The target was a bacterial antibiotic biosynthesis monooxygenase: MFARVLCGKVKPGMWDDYERYYNEKVVPPTQKMKGFQERRLLRSLDNPDEGISISVWKTREDLENYVRSIERQGIVLEGEKLFAGEYSVRDFEIKISTVHIGLF

The starting binder was this nanobody: QVQLVESGGGLVQAGGSLRLSCAVSGRGFSILDVGWFRQAPGKEREFVAGISGRSGKTYVADSAKGRFTISRDNAKNSVYLQMDSLKPEDTALYYCAANYALTPGELLRDKFYYYWGQGTQVTVSS

In silico complex, binder last:
Amino acid sequence: MFARVLCGKVKPGMWDDYERYYNEKVVPPTQKMKGFQERRLLRSLDNPDEGISISVWKTREDLENYVRSIERQGIVLEGEKLFAGEYSVRDFEIKISTVHIGLF
Amino acid sequence: QVQLVESGGGLVQAGGSLRLSCAVSGRGFSILDVGWFRQAPGKEREFVAGISGRSGKTYVADSAKGRFTISRDNAKNSVYLQMDSLKPEDTALYYCAANYALTPGELLRDKFYYYWGQGTQVTVSS
């Protein structure tokens, strides 16, 4: 499985707007895409304006198709006003993934 | 929703210079990643140079390093490729291409670009 990780800062005072945008504009289109597995939005405890968006895809090709998708274009354009400055995007192969045993 | 138009190609003698322009229309130019690619007859399309939208970081292919410079002008919604010390092997059709939020590795590869211009011809005579 493959993860796309976006790391950036939200404009001061705009975290609630960013969460709303994420739930309304990011989650729905990606839920329907081939190979989509999970998504997480993380907020930094050290710098409360910093966030990480993680999307997980079954295959490398599924992630690459997402990168080229019209759905992703809309996601990025809708979110641009919420970010302060630059952000980074990096892709990873997930080598180890586990769940808590008590959940079975 | 984004359109790209290249200009500035032409015929130039070896050792000369050209400046290619990529005019971008539509929303989101300030965060748009832009790459220049070229294709000579009978050859595969190859990366020449790229510029990241939000960071402004630039990338130049080894074959063009020290000779070509990529830059961005947000006021004119344009990306430029300054080509100096041109060689006959630089003869190709040059394309600008764009997408959003590419990784550094993706920015180097044509398959990750969504928007494409029609190309501008550069011919370098010996």
């Amino acid at each position: 499985m493959f993860a796309r990780v976006l790391c950036g800062k939200v404009k001061p005072g705009m975290w609630d707007d960013y969460e709303r945008y994420y739930n309304e504009k990011v989650v729905p289109p990606t839920q329907k895409m081939k190979g989509f597995q999970e998504r997480r939005l993380l907020r930094s405890l050290d710098n409360p304006d910093e966030g990480i968006s993680i999307s997980v895809w079954k295959t490398r090709e599924d992630l690459e198709n997402y990168v080229r998708s019209i759905e992703r274009q809309g996601i990025v354009l809708e979110g641009e006003k919420l970010f302060a400055g630059e952000y980074s995007v990096r892709d990873f192969e997930i080598k180890i993934s586990t769940v808590h045993i008590g959940l079975f | 929703q984004v359109q790209l138009v290249e200009s500035g190609g032409g015929l130039v003698q070896a050792g000369g210079s050209l400046r290619l322009s990529c005019a971008v229309s539509g929303r989101g130019f300030s965060i748009l990643d832009v790459g220049w690619f070229r294709q000579a007859p009978g050859k595969e399309r190859e990366f020449v140079a790229g510029i990241s939208g939000r960071s402004g970081k630039t990338y130049v292919a080894d074959s063009a390093k020290g000779r070509f410079t990529i830059s961005r002008d947000n006021a004119k919604n344009s990306v430029y490729l300054q080509m100096d010390s041109l060689k006959p092997e630089d003869t190709a059709l040059y394309y600008c291409a764009a997408n959003y939020a590419l990784t550094p590795g993706e920015l180097l590869r044509d398959k990750f670009y969504y928007y494409w211009g029609q190309g501008t011809q550069v011919t370098v005579s010996s």

The site combined a helical stretch of the target, from Arg60 to Lys81, with a loop carrying Glu86 and Tyr87 and strands carrying Arg4, Val89 and Asp91. Its hydrophobic residues, including Val67, Ile70, Val76 and Leu77, lay among charged ones, and the nanobody met them mainly through CDR3.

Numbering runs sequentially along each chain, not by an antibody scheme. All structures and binding outcomes here were computed, and none was measured in an assay. Each step was compared with the best design so far, which we will call the template.

## Step 1: I31P

I31P, in CDR1, was predicted to be harmless. Proline lay against target Glu80 just as isoleucine had, so this contact apparently tolerated either nonpolar shape. We kept the starting template.

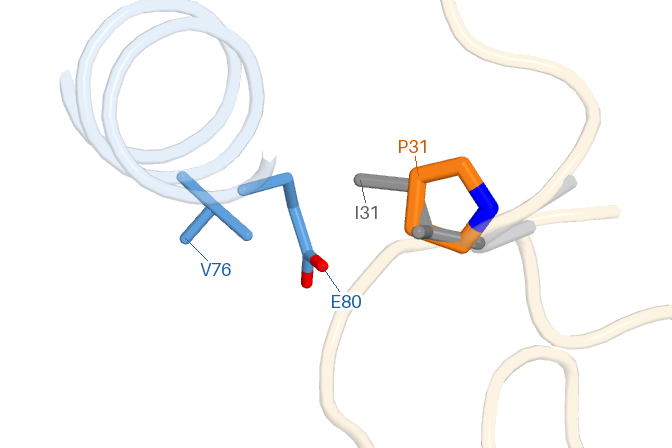
I31P near Val76 and Glu80, with the old side chain in gray, the new one in orange and target residues in blue. Only one of the repeated predictions is pictured each time, with dashes for its possible hydrogen bonds; the description keeps to bonds found in a majority of the models.

## Step 2: S52K+P104R+Y113F

S52K+P104R+Y113F ranked level with the template and was not kept. None of these positions, one in CDR2 and two in CDR3, touched the target consistently before or after, which probably explains the tolerance. Binder Tyr115 stopped resting against target Gln73, at no evident cost.

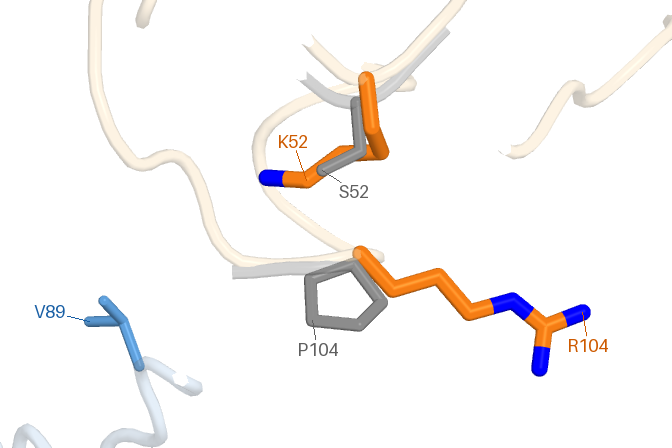
P104R and S52K, shown with target Val89.

## Step 3: F112I

F112I, in CDR3, left predicted binding about the same. Isoleucine covered target Glu64 and Val67 as the ring had, while the salt bridge to Glu64 passed from binder Lys111 to Arg109. Aromaticity seemed dispensable here, though the template kept phenylalanine.

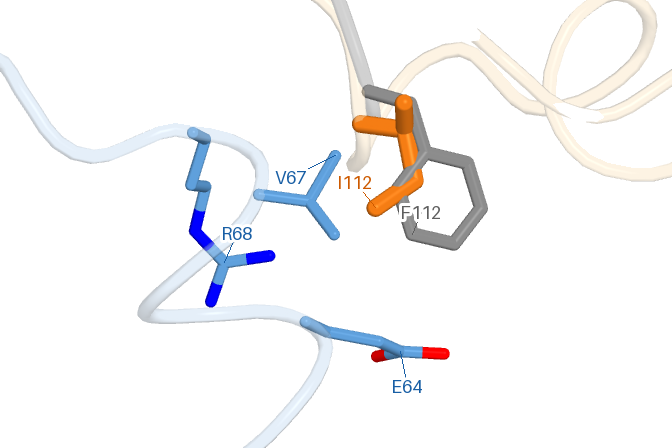
F112I with target Glu64, Val67 and Arg68.

## Step 4: Y115V

Y115V made no real difference to the ranking, and the template stood. This CDR3 tyrosine had leaned on target Gln73 and hydrogen-bonded to it, whereas valine made no lasting contact. That bond was apparently worth little.

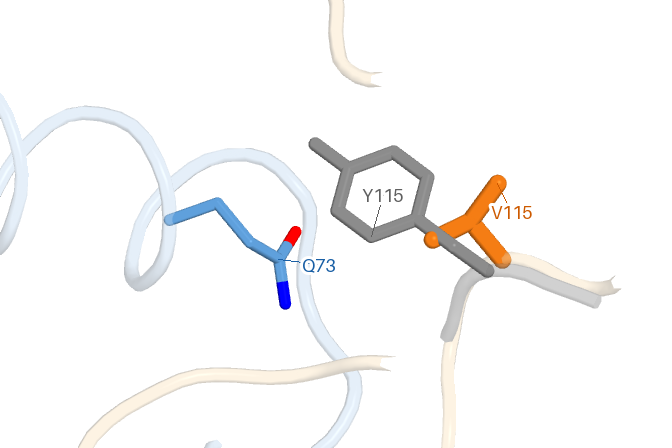
Y115V with target Gln73.

## Step 5: L102N+E106Q+K111P

L102N+E106Q+K111P ranked far worse and was dropped. In CDR3, Leu102 had grazed target Arg4, Val67 and Arg72, while Glu106 and Lys111 had formed salt bridges with target Arg4 and Glu64. The variant could not be placed reliably, so we had no new contacts to read and no way to single out a substitution.

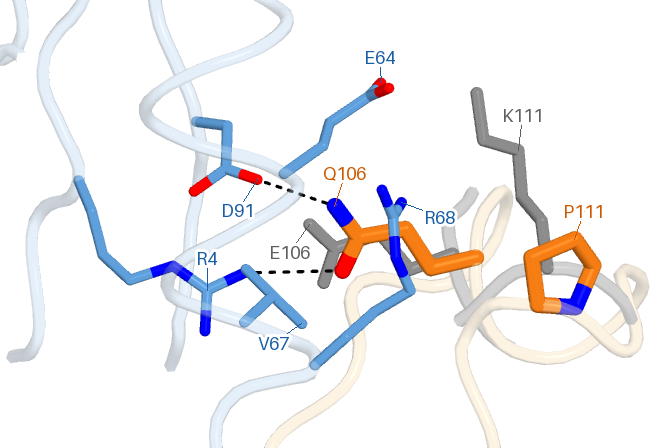
E106Q and K111P with target Arg4, Glu64, Val67, Arg68 and Asp91.

## Step 6: S55K+Y100L+E106Y

S55K+Y100L+E106Y was predicted to weaken binding, so it was set aside. Lys55 in CDR2 still met target Glu86, and Leu100 in CDR3 kept tyrosine's contacts with the helix. Tyr106 exchanged the salt bridge to target Arg4 for a hydrogen bond to Asp91.

Nearby, binder Asn99 lost its bond to the target's Val67 backbone, and binder Ala101 its bond to Arg4. The loop may have been seated less well.

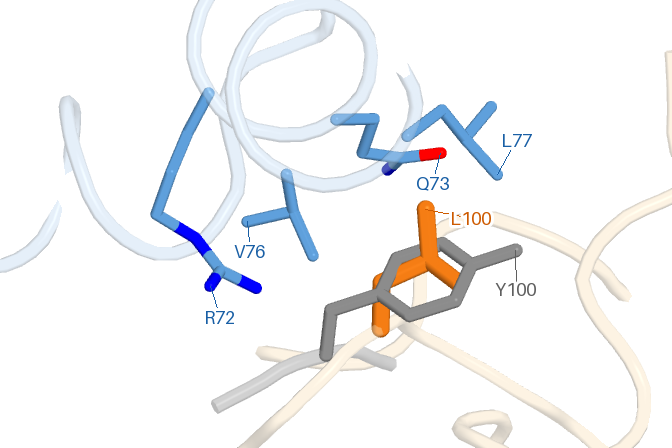
Y100L with target Arg72, Gln73, Val76 and Leu77.

## Step 7: S55V+Y100V+E106Q

S55V+Y100V+E106Q ranked better and became the template. Val55 stayed against target Glu86. Val100 gave up target Leu77 but kept Gln73, Val76 and its backbone bond to Arg72. Gln106 lost the Arg4 salt bridge and hydrogen-bonded to target Asp91, replacing a like-charge pairing.

Binder Ile31 now reached target Val76 and Leu77, and binder Arg54 bonded to the Glu80 backbone. Perhaps the smaller residue at 100 let the other loops approach, but the credit belonged to the combination.

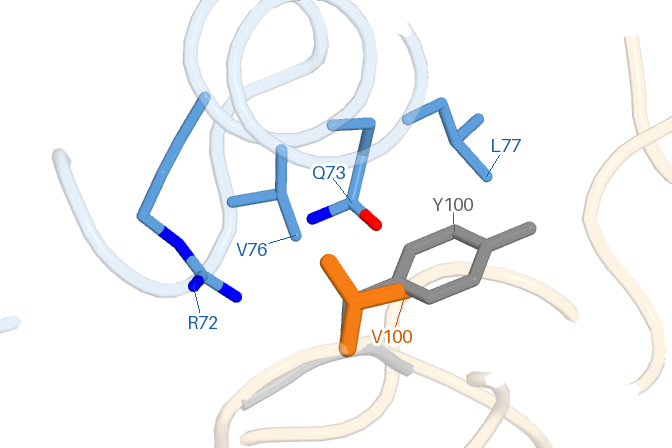
Y100V with target Arg72, Gln73, Val76 and Leu77.

## Step 8: F112L

With F112L, predicted binding was weaker, and phenylalanine stayed. Leucine touched target Glu64 but no longer Val67. Isoleucine had kept both on the earlier template, suggesting that a hydrophobic side chain here also had to reach Val67.

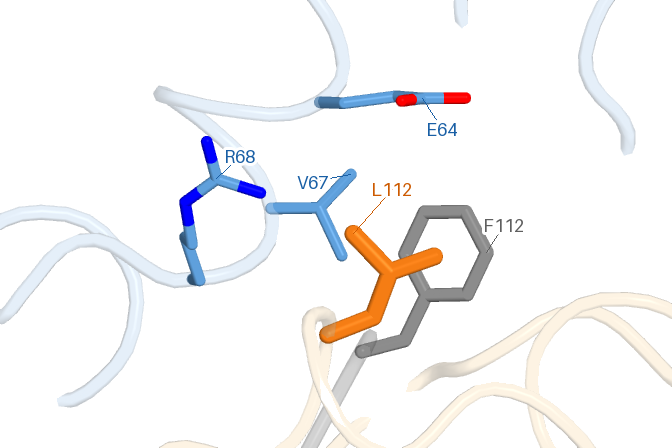
F112L with target Glu64, Val67 and Arg68.

## Step 9: V100N

V100N was expected to hurt and was not kept. Asparagine added side-chain hydrogen bonds to target Arg72 and Gln73 and still touched Val76. Those bonds may not have repaid the cost of stripping water from an amide beside a hydrophobic patch.

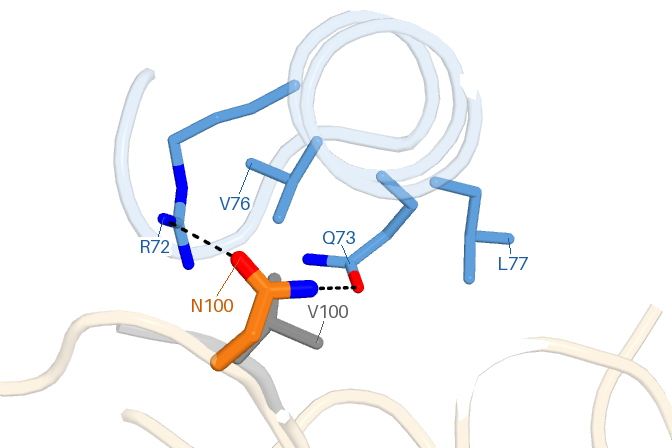
V100N with target Arg72, Gln73, Val76 and Leu77.

## Step 10: N99V

N99V, in CDR3, ranked worse, leaving the template unchanged. Asparagine had hydrogen-bonded to target Arg72, Gln73 and the Val67 backbone, while valine only brushed Arg72 and Gln73. Its neighbors gained contacts, but these apparently could not replace the amide's bonds. Adjacent positions thus seemed to favor opposite chemistry.

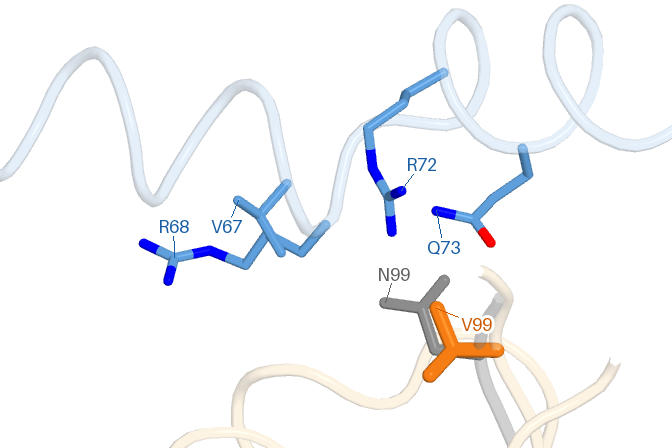
N99V with target Val67, Arg68, Arg72 and Gln73.

## Step 11: G28L

G28L, in CDR1, was predicted to be very harmful and was discarded. Leucine pressed against target Leu77, which glycine had only skimmed. However, binder Ile31 lost target Val76, and binder Arg54 lost its bond to the Glu80 backbone. The added bulk, or the loss of glycine's flexibility, may have displaced these loops.

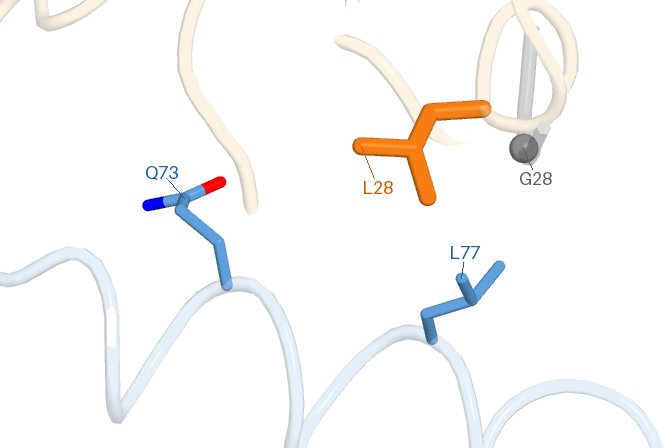
G28L with target Gln73 and Leu77.

## Step 12: Y114P

Y114P was predicted to strengthen binding and was carried into the template. Proline kept this CDR3 position's contact with target Ile70. Around it, the binder's Ala98 backbone bonded to target Gln73, Val100 reached Leu77, and Tyr115 reached Ile70. A compact, rigid residue plausibly helped the loop settle against the helix.

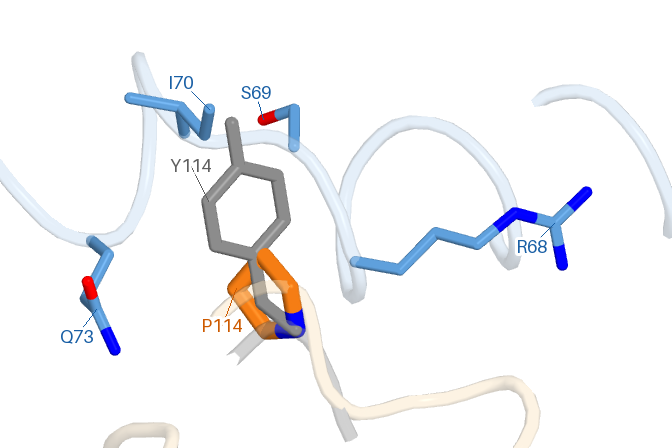
Y114P with target Arg68, Ser69, Ile70 and Gln73.

## Step 13: F112A

F112A ranked worse and went no further. Alanine lost the ring's contacts with target Glu64 and Val67 and merely grazed Arg68. Binder Gln106 moved onto Val67 and Arg109 took over the Glu64 salt bridge, but these shifts seemingly could not make up for the missing bulk.

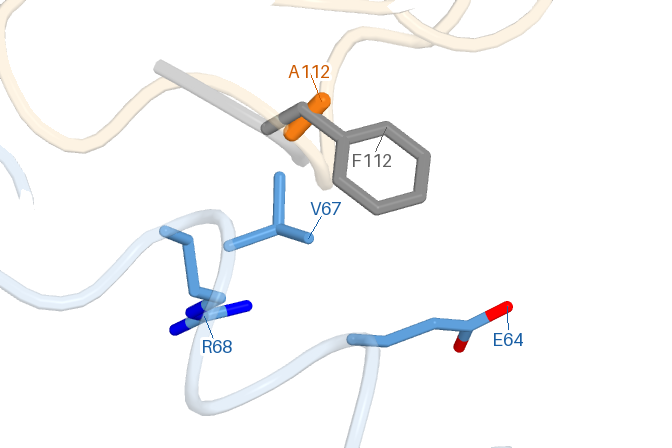
F112A with target Glu64, Val67 and Arg68.

## Step 14: R27W+L32F+F112N

For R27W+L32F+F112N, predicted binding was much weaker, and the template held. Both new CDR1 rings made fuller contact with target Leu77, and Phe32 also met Gln73. Asn112 touched target Val67 but lost Glu64, and binder Arg54 again lost its Glu80 backbone bond. Crowding in CDR1, polarity at 112, or both could have been responsible.

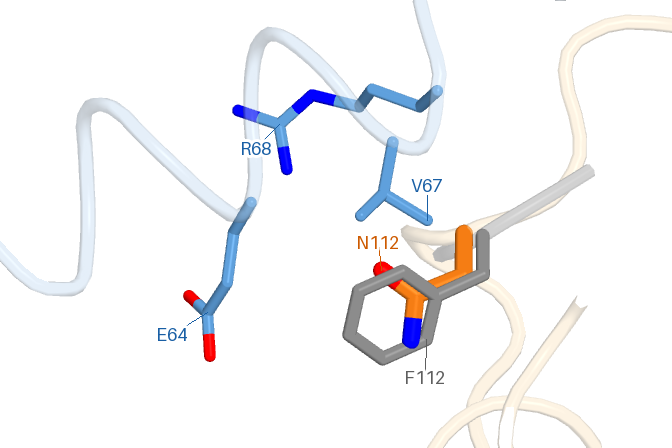
F112N with target Glu64, Val67 and Arg68.

## Step 15: G28I+L32Y+V100G

G28I+L32Y+V100G ranked far worse and was rejected. Ile28 lay against target Leu77, while Tyr32 remained as peripheral as leucine had been. Gly100 kept the backbone bond to target Arg72 but left Gln73, Val76 and Leu77 without its side-chain cover, and binder Ala98 and Tyr115 lost their bonds to Gln73. Filling position 28 and emptying position 100 were both plausible causes.

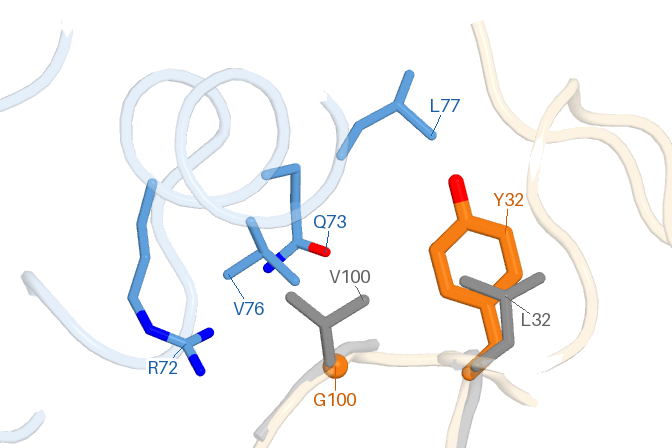
V100G and L32Y with target Arg72, Gln73, Val76 and Leu77.

## Step 16: V55S+V100Y+P114Y

V55S+V100Y+P114Y was expected to hurt badly, so the template remained. Ser55 hardly reached target Glu86, Tyr100 lost Gln73, and Tyr114 spread over Ser69, Ile70 and Gln73. The Ala98 backbone bond to target Gln73 disappeared, as did binder Ile31's contact with Leu77.

These reversions left only E106Q of the accepted substitutions, so it alone seemed unable to account for the progress.

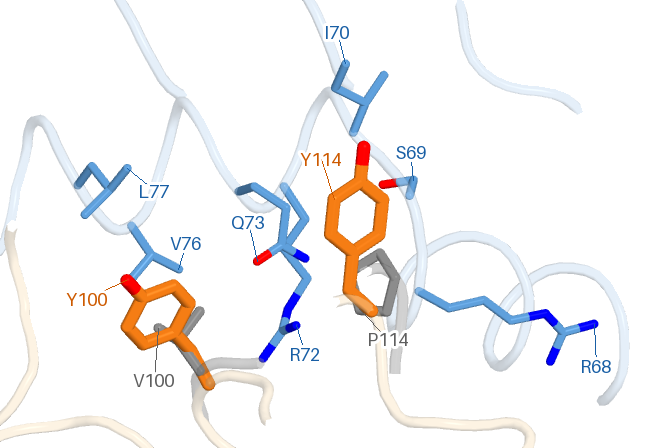
V100Y and P114Y with target Arg68, Ser69, Ile70, Arg72, Gln73, Val76 and Leu77.

## Step 17: Y115Q

Y115Q was expected to help, and it joined the template. Glutamine stayed against target Ile70 but gave up tyrosine's contact and hydrogen bond with Gln73. This agreed with the earlier hint that the bond was dispensable, although the contacts did not explain the gain.

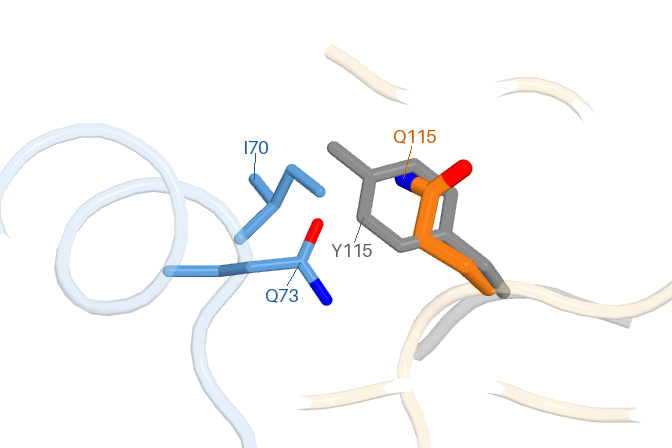
Y115Q with target Ile70 and Gln73.

## Step 18: P114D

P114D was predicted to weaken binding greatly, and proline was retained. Aspartate hydrogen-bonded to target Gln73 but abandoned Arg68 and Ile70. Binder Ala98 lost its bond to Gln73, and Gln115 left Ile70. A charged, more flexible residue probably suited this nonpolar contact poorly.

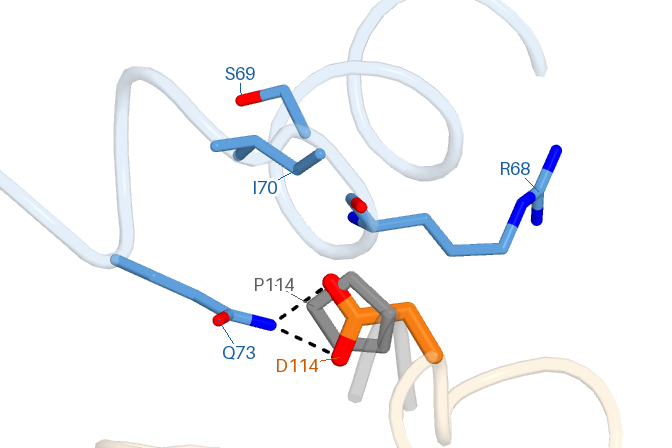
P114D with target Arg68, Ser69, Ile70 and Gln73.

## Step 19: S30T

S30T, in CDR1, ranked about the same and was not adopted. Threonine hydrogen-bonded to target Glu80, which serine had scarcely reached. Water may have competed with that bond, leaving little net benefit.

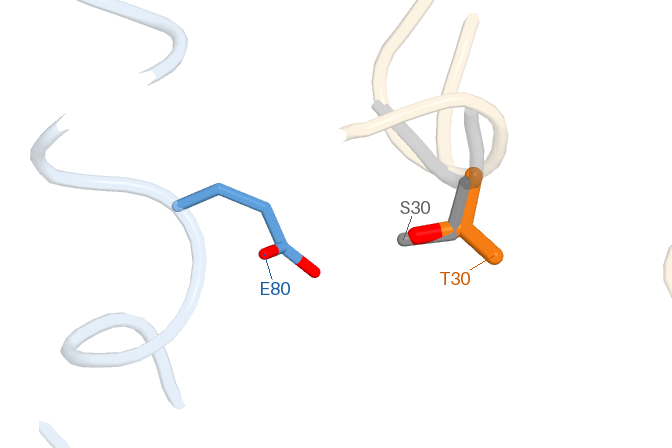
S30T with target Glu80.

## The final design and the target's preferences

The best design came from step 17 and carried S55V+Y100V+E106Q+Y114P+Y115Q. It ranked far better than the start, with a confidently predicted interface.

Its sequence was: QVQLVESGGGLVQAGGSLRLSCAVSGRGFSILDVGWFRQAPGKEREFVAGISGRVGKTYVADSAKGRFTISRDNAKNSVYLQMDSLKPEDTALYYCAANVALTPGQLLRDKFYPQWGQGTQVTVSS

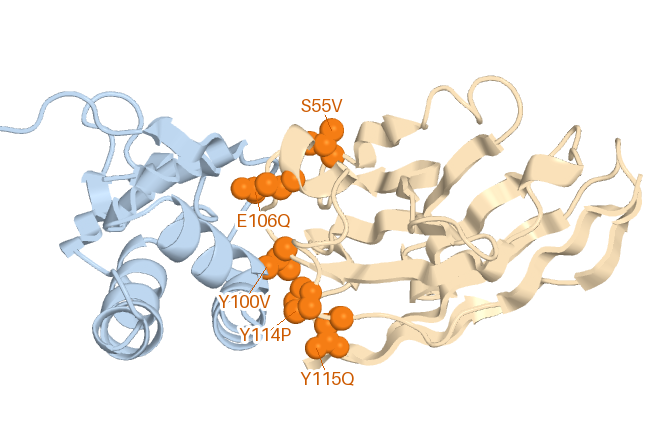
The final complex, with the target in pale blue, the binder in pale orange and side chains that differ from the start as orange spheres.

So what did this target want? The predictions favored a CDR3 fitted closely to the helical stretch. That meant a hydrogen-bonding asparagine at binder 99, facing target Arg72 and the Val67 backbone, and a compact hydrophobic valine at 100, over Val76 and Leu77. Binder 112 needed a hydrophobic side chain spanning target Glu64 and Val67, while proline at 114 and glutamine at 115 suited Ile70.

Binder Ile31 and Arg54 supported the interface around target Glu80. Val55 against target Glu86 and a neutral Gln106 beside target Asp91 were favored only as part of a combination.

The predictions argued against replacing binder Gly28 with a bulky residue, removing the amide at 99, putting one at 100, shrinking 112 to alanine, or placing an acid at 114. Across these steps, an added hydrogen bond or hydrophobic contact was no guarantee of stronger predicted binding, especially when neighboring contacts were lost.